A binder at this site on the cupin domain protein had to recognize a mostly polar surface of strands and loops, where threonine hydroxyls, acidic side chains and backbone groups lay among only a few nonpolar residues. Polar groups are already well served by water, so covering them carries a cost unless the binder supplies suitable partners. All structures and binding outcomes described here were computed by a predictive model, not measured.

Target sequence: MIVTERKTDIFERRAGGKGNTIMEHIVDEKVYGGKIAAYARVILKPGCSLGYHKHEGTSETIYILQGTALYNDNGTESTLTAGAVVFCPEGESHSIENIGQDDLLAMALIVNEK

Starting minibinder, 94 residues: QSLAEIEREARRALAELSPEELAEFRRASAIARRVIKIDGPAMDDPEKMFRILDDIARRSALLSRVLRRYRRAMQARGRPFDAEGFAELLRGLQ

The two are predicted to dock like this:
């Protein structure tokens, strides 16, 4: 089927972060039969962040499309740019912050880990 | 333009910044130095490092100008962008 409408969620100070995390869901997650918790394009405006949080019952893959991110992987920081991919396994923690002046655009895939 | 001239001109400009402009310069400089410390040793693509720092620096007109002058000075000498040298320049401007 062709998807013609996408839902956008806006979360203020998500996980104790700064500003808004904007999530544009690619399809309704019900399509995945409970296997995928979210598949979304994430937008962080300059200075915005998704705060440090632990994945419980899920894992997350993030693919950076644009911008400059400071990524915290269980306490270890790295700078990410377009083409970078990170994976947070179930039980582990991460955060992501836009430290550049372009919008940070990323694809996020959140998988339910039974 | 020599590195000494870049540093001297940056110091003069710093002295003329408003409190808000100075705060923006210091924040962007601190982020830039942190990125160089975190990723500099493992980064083997100087142009990629320049692009990261350029995006960070756009918050401060002065820092953006200093970064671009530093890059041009390296280019004029036939040298790749030297992120550690830039971090050293920024430490001298604190």
């Amino acid at each position: 089927m062709i998807v013609t409408e996408r839902k956008t969620d806006i979360f203020e100070r998500r996980a104790g972060g700064k500003g808004n995390t904007i999530m544009e869901h690619i399809v309704d997650e019900k399509v995945y039969g409970g296997k995928i918790a979210a598949y979304a394009r994430v937008i962080l405006k300059p200075g915005c962040s998704l705060g440090y949080h632990k994945h419980e019952g899920t894992s997350e893959t993030i693919y950076i499309l644009q911008g400059t991110a400071l990524y915290n992987d269980n306490g270890t920081e790295s700078t990410l740019t377009a083409g970078a991919v990170v994976f947070c396994p179930e039980g582990e923690s991460h955060s992501i912050e836009n430290i550049g002046q372009d919008d940070l655009l990323a694809m996020a895939l959140i998988v339910n880990e039974k | 333009q020599s590195l000494a001239e870049i540093e001297r001109e940056a110091r003069r400009a710093l002295a003329e910044l408003s409190p808000e402009e100075l705060a923006e310069f210091r924040r962007a400089s601190a982020i830039a130095r942190r990125v160089i410390k975190i990723d500099g040793p493992a980064m083997d693509d100087p142009e990629k490092m320049f692009r990261i720092l350029d995006d960070i620096a756009r918050r401060s007109a002065l820092l953006s100008r200093v970064l671009r002058r530093y890059r041009r000075a390296m280019q004029a000498r036939g040298r790749p962008f030297d992120a550690e040298g830039f971090a050293e320049l920024l430490r001298g401007l604190q």

The binder met the target with two helices. From helix 2, I31 rested against target I99, R34 formed a salt bridge with target E77, I38 lay against that same glutamate, and D39 hydrogen bonded to target T79. From helix 3, I52 covered target T79 and T81, and I56 touched target I99, while D55, R58 and R59 engaged the target loop from G100 to D102. Each mutant was built on the running best, initially this design, and compared with it.

The first mutant changed I to R at position 38 and P to A at position 41, both in helix 2, and gave a large predicted gain. R38 still lay against target E77 but added a salt bridge that isoleucine could not make. Binder D55 also gained contacts with target T68, Q101 and D102, while binder D39 lost part of its hold on target T79. Position 41 had no lasting contact before or after, so charge pairing seemed the likelier cause, although removing a proline may also have steadied the helix. Both edits were carried forward.

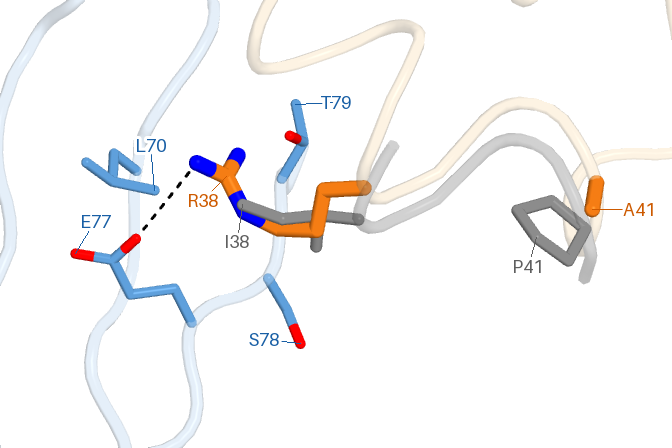
I to R at position 38 and P to A at position 41, with old side chains gray, new ones orange, and target L70, E77, S78 and T79 blue. Throughout, dashed lines are the polar contacts of just the one model drawn; the text counts only contacts that most of the models share.

In helix 3, D to N at position 55 was paired with I to F at position 56. Predicted binding was greatly reduced, and the binder could not be placed reliably. D55 had hydrogen bonded to target T68 and the backbone of Q101 and D102, and I56 had fitted against target T68 and I99. An amide may have suited those polar groups less well than a carboxylate, or the phenyl ring may have been too bulky.

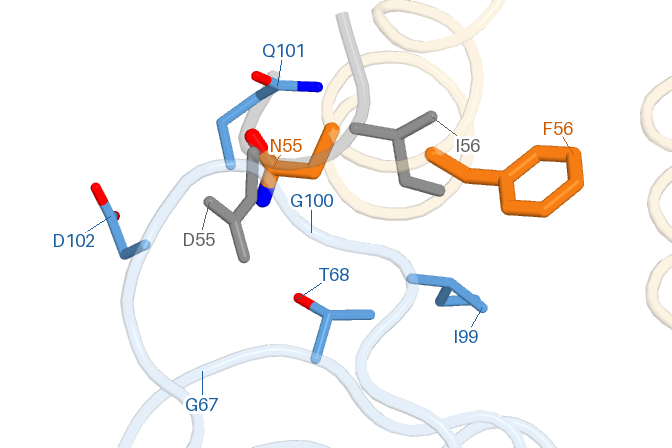
D to N at position 55 and I to F at position 56, beside target T68 and I99 through D102.

Changing A to E at position 23, in helix 2, and F to L at position 81, in a binder loop, was predicted to be strongly deleterious. No dependable binding mode emerged. Neither original residue had held a stable contact with the target, so the interface did not explain the loss; an effect on the binder's own fold was possible.

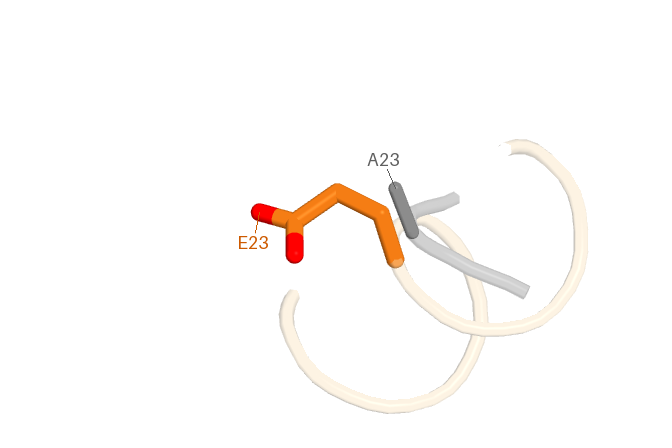
A to E at position 23, with no target residue near enough to draw.

The next mutant, I to D at position 52 with R to Q at position 59, produced a large predicted loss. I52 had leaned on target T81, while R59 had hydrogen bonded to the backbone of target I99 and lain along G100 and Q101. The binder shifted to another arrangement in which neither new residue kept a partner. Aspartate was plausibly costly to bury, and glutamine may have lacked arginine's reach.

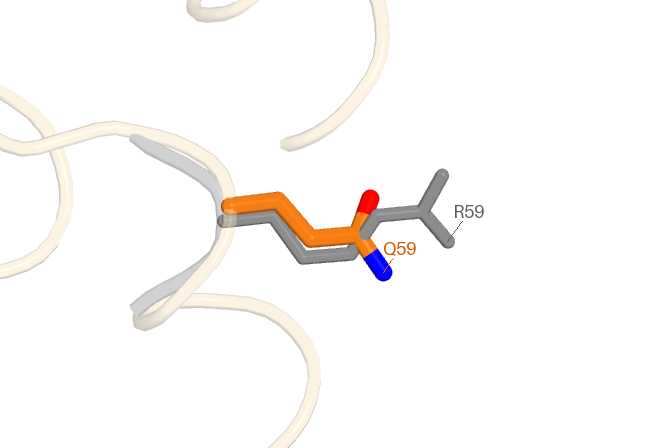
R to Q at position 59, with the earlier binder overlaid on the new pose and no target residue within drawing range.

With V to A at position 35 and D to E at position 39, predicted binding fell sharply and the complex became uncertain. Within helix 2, V35 had only grazed target T79 and I99, whereas D39 had hydrogen bonded to that threonine. Glutamate kept the charge but may have overshot the hydroxyl, though the smaller side chain at position 35 could also have been responsible.

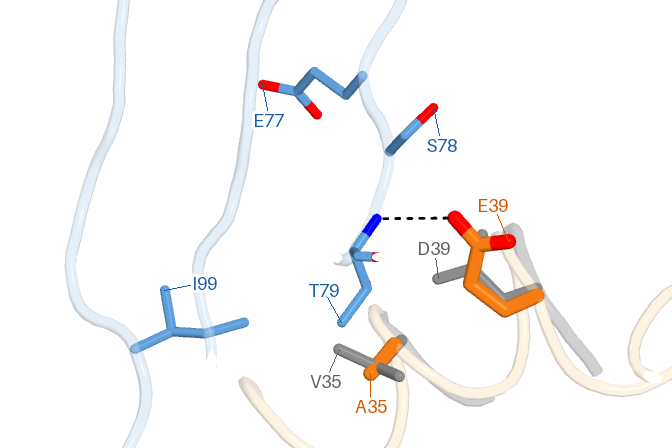
D to E at position 39 and V to A at position 35, near target E77, S78, T79 and I99.

Also in helix 2, E to R at position 24 and K to S at position 37 were together predicted to be beneficial. Neither position engaged the target consistently before or after, leaving the gain unexplained by contacts. The pair made the binder's net charge a little more positive, which might have suited an acidic site. This mutant became the running best, now carrying R24, S37, R38 and A41.

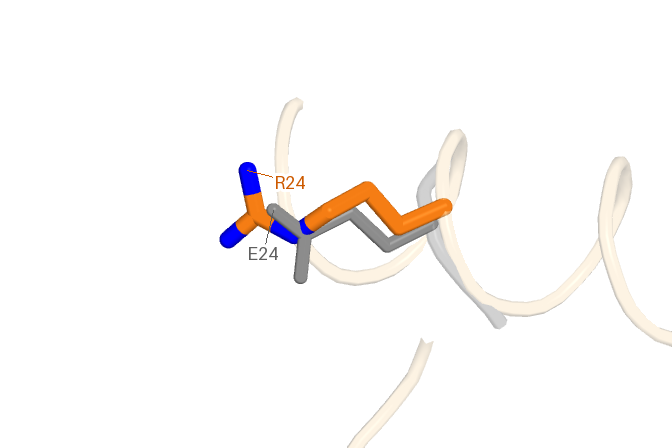
E to R at position 24, with no target residue close enough to show.

Returning R to E at position 24 while changing I to T at position 31 greatly reduced predicted binding. T31 still touched target I99, but binder R38 lost its salt bridge to target E77, and binder R59 lost its contacts with the target's I99 backbone and G100. A smaller, more polar side chain may have seated the helices less well, although the reversal at position 24 could have contributed. The running best kept R24 and I31.

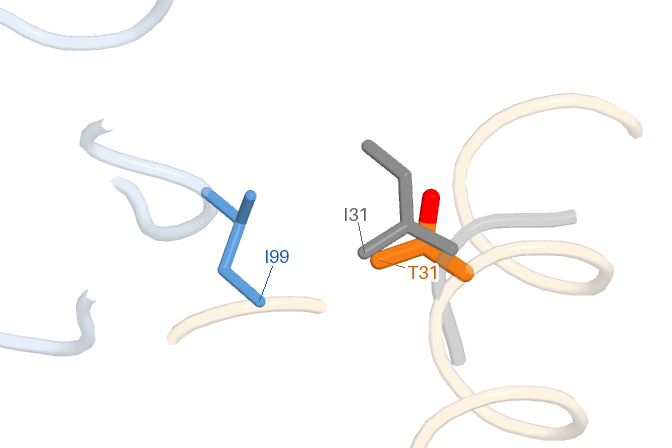
I to T at position 31, next to target I99.

A mutant combining D to H at position 39 with D to N at position 55 showed a large predicted loss and had no well-defined placement. The aspartates had hydrogen bonded to separate parts of the target, D39 to T79 and D55 to T68 and the loop backbone. Neutralizing position 55 removed a like charge near target D102, yet neither mutant containing N55 benefited overall, suggesting that the carboxylate's hydrogen bonds outweighed the repulsion.

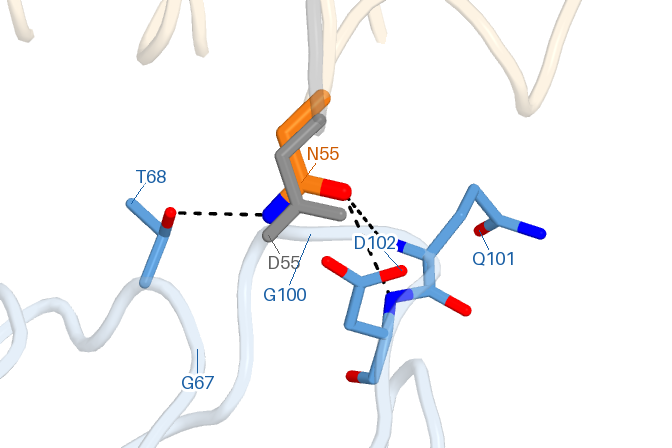
D to N at position 55, among target G67, T68, G100, Q101 and D102.

V to H at position 35 with D to N at position 39 was predicted to be highly deleterious. The model could not settle on a complex, so only the old contacts offered clues. Histidine may have crowded the spot where valine had brushed target T79 and I99, and asparagine may have accepted that threonine's hydrogen bond more weakly than aspartate.

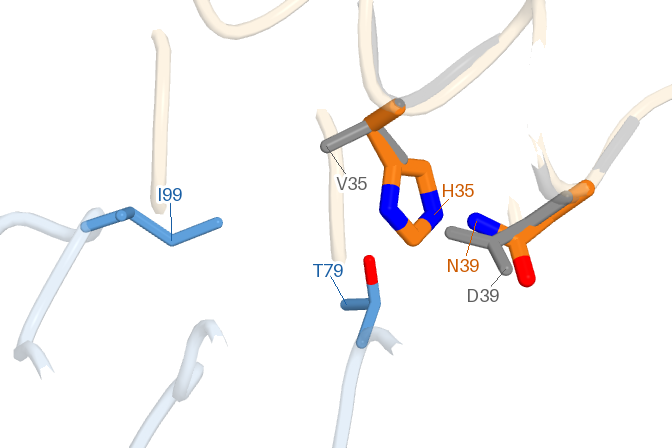
V to H at position 35 and D to N at position 39, overlaid on the earlier pose beside target T79 and I99.

After edits of I to L at position 52 and R to N at position 59, predicted binding dropped steeply, with no trustworthy arrangement of the chains. Leucine preserved the nonpolar character that had covered target T79 and T81, but with different branching. Asparagine was probably too short to replace arginine along target I99 to Q101. Either change could have accounted for the result.

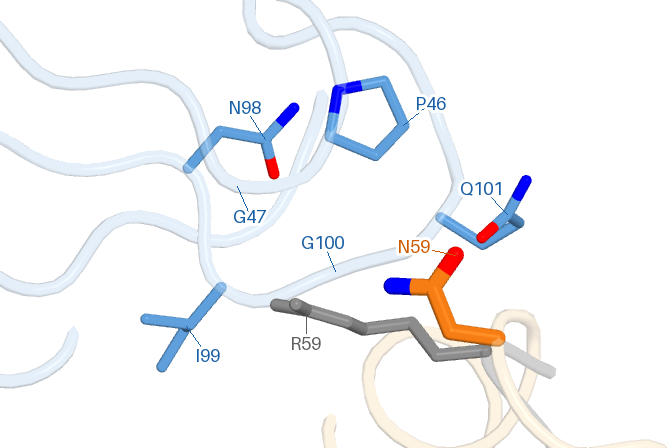
R to N at position 59, superimposed on the earlier pose near target G47 and N98 through Q101.

Exchanging D for R at position 55 and R for K at position 59 brought a large predicted loss and left the binder's location unresolved. A positive residue near target D102 looked complementary on charge alone, but arginine is much longer than aspartate and its side chain cannot accept the same hydrogen bonds. Lysine kept the charge at position 59 without the flat guanidinium group that may have suited the target loop.

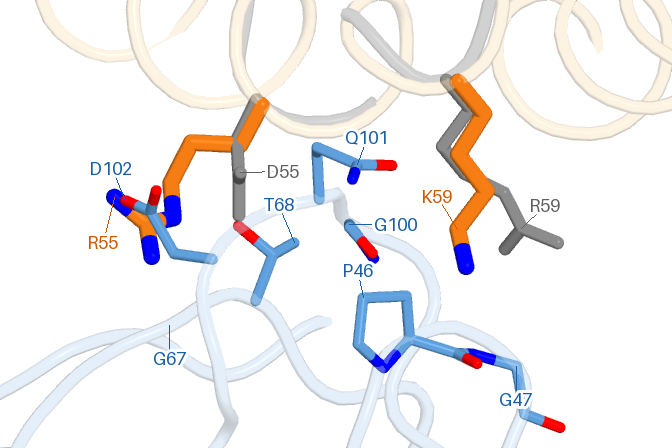
D to R at position 55 and R to K at position 59, overlaid on the earlier pose with target T68 and G100 through D102.

The neighbouring edits R to Y at position 58 and R to T at position 59 were predicted to be severely deleterious, and no reliable complex was obtained. R58 had lain against target Q101 and formed a salt bridge with D102, a pairing unavailable to tyrosine. Threonine was unlikely to reach the backbone of target I99 as R59 had done.

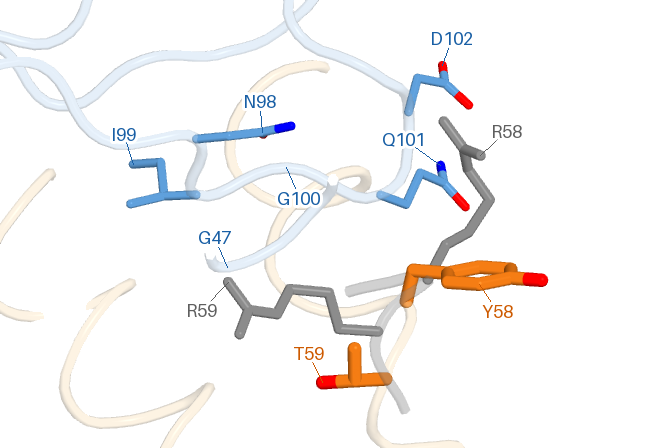
R to Y at position 58 and R to T at position 59, with target G47 and N98 through D102.

Predicted binding was much reduced by R to Q at position 38 together with R to E at position 59. Q38 still touched target E77 and hydrogen bonded to T79, but the salt bridge was gone. E59 retained only its contact with target Q101, and binder D55 lost part of its grip on target Q101 and D102. Both edits made the binder more negative, probably a poor match for this acidic surface.

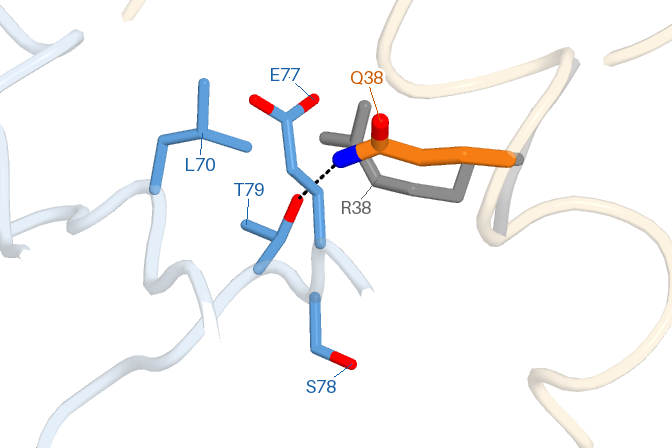
R to Q at position 38, facing target L70, E77, S78 and T79.

R to E at position 38 and D to E at position 55 led to a large predicted loss, without a credible binding mode. The former replaced the salt bridge to target E77 with a likely repulsion. The latter kept its charge, but the extra methylene may have pushed the carboxylate out of register with target T68 and the loop backbone.

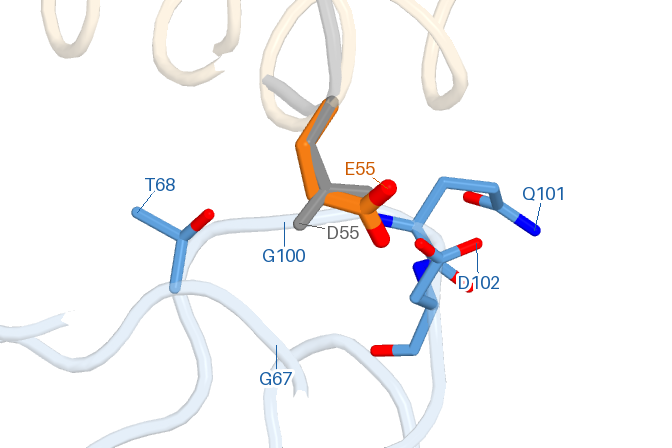
D to E at position 55, placed on the earlier pose among target G67, T68 and G100 through D102.

For I to T at position 31 with I to V at position 52, predicted binding was far weaker. T31 stayed against target I99, but V52 only skimmed target T68, T79 and T81. Binder D39 gained contacts with target T79, while binder R59 lost those with target I99 and G100. The same R59 contacts had disappeared in the other T31 mutant, hinting that bulk at position 31 helped to align helix 3.

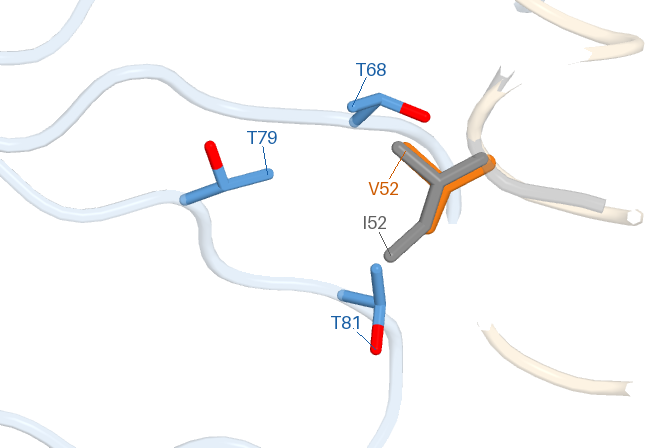
I to V at position 52, opposite target T68, T79 and T81.

A mutant carrying R to N at position 34 and I to E at position 52 was predicted to be strongly deleterious. The binder adopted a different orientation, with neither new residue in sustained contact. Losing the R34 salt bridge to target E77, placing a charge where isoleucine had covered target T79 and T81, or both, probably disfavored the original arrangement.

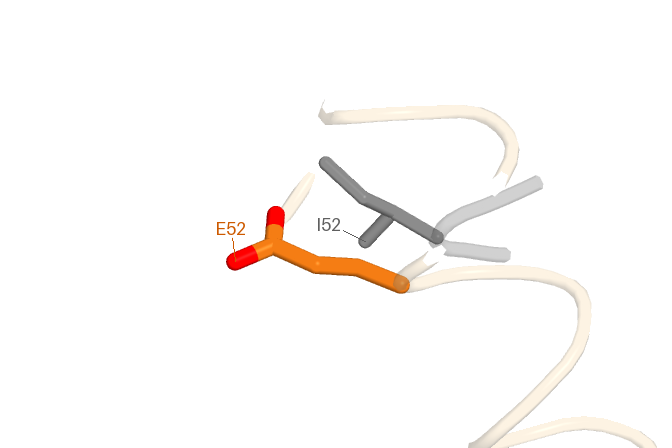
I to E at position 52, with the earlier binder superimposed on the new pose and no target residue near enough to draw.

Introducing R to F at position 34 and I to Y at position 52 caused a large predicted loss, and the docking became uncertain. Phenylalanine could not replace the ion pair with target E77, and tyrosine may have been too large for the space over target T79 and T81. The running best was retained.

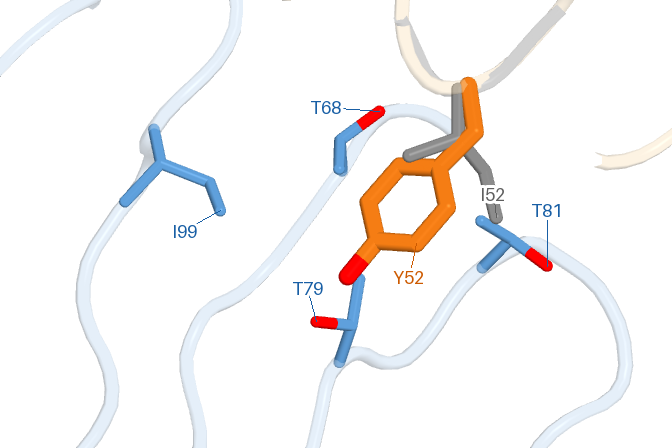
I to Y at position 52, overlaid on the earlier pose beside target T68, T79, T81 and I99.

The best design overall was the sixth mutant, which combined E to R at position 24, K to S at position 37, I to R at position 38 and P to A at position 41. Its predicted binding was greatly improved over the start, and its interface was modelled with confidence.

Final sequence: QSLAEIEREARRALAELSPEELARFRRASAIARRVISRDGAAMDDPEKMFRILDDIARRSALLSRVLRRYRRAMQARGRPFDAEGFAELLRGLQ

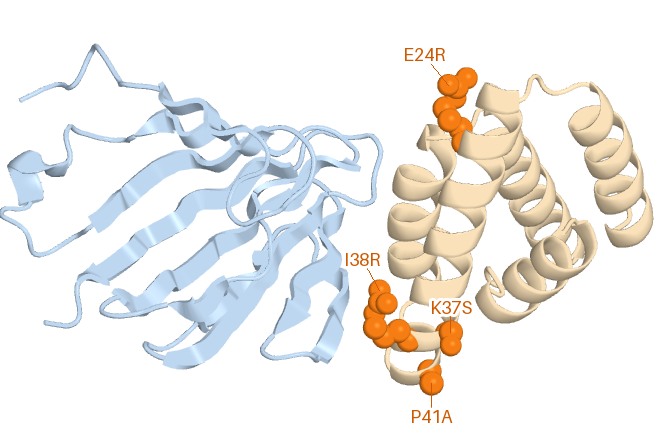
The whole final complex, with the target pale blue, the binder pale orange and side chains that differ from the start as orange spheres.

Because edits came in pairs, the needs of single positions remained inferences. The predictions favored arginines facing the acidic ends of the site, with binder R34 and R38 at target E77 and binder R58 at target D102, plus R59 reaching the backbone of target I99. They favored short carboxylates as hydrogen bond acceptors, with binder D39 at target T79 and binder D55 at target T68 and the loop backbone, despite the nearby like charge. Nonpolar contact came from binder isoleucines 31, 52 and 56, set against target I99 and the threonines. Away from the interface, the predictions supported keeping R24 with S37, and A23 with F81. They disfavored mutants that replaced the interface arginines, lengthened or neutralized the two aspartates, altered V35, or exchanged those isoleucines for smaller, differently branched, charged or aromatic side chains.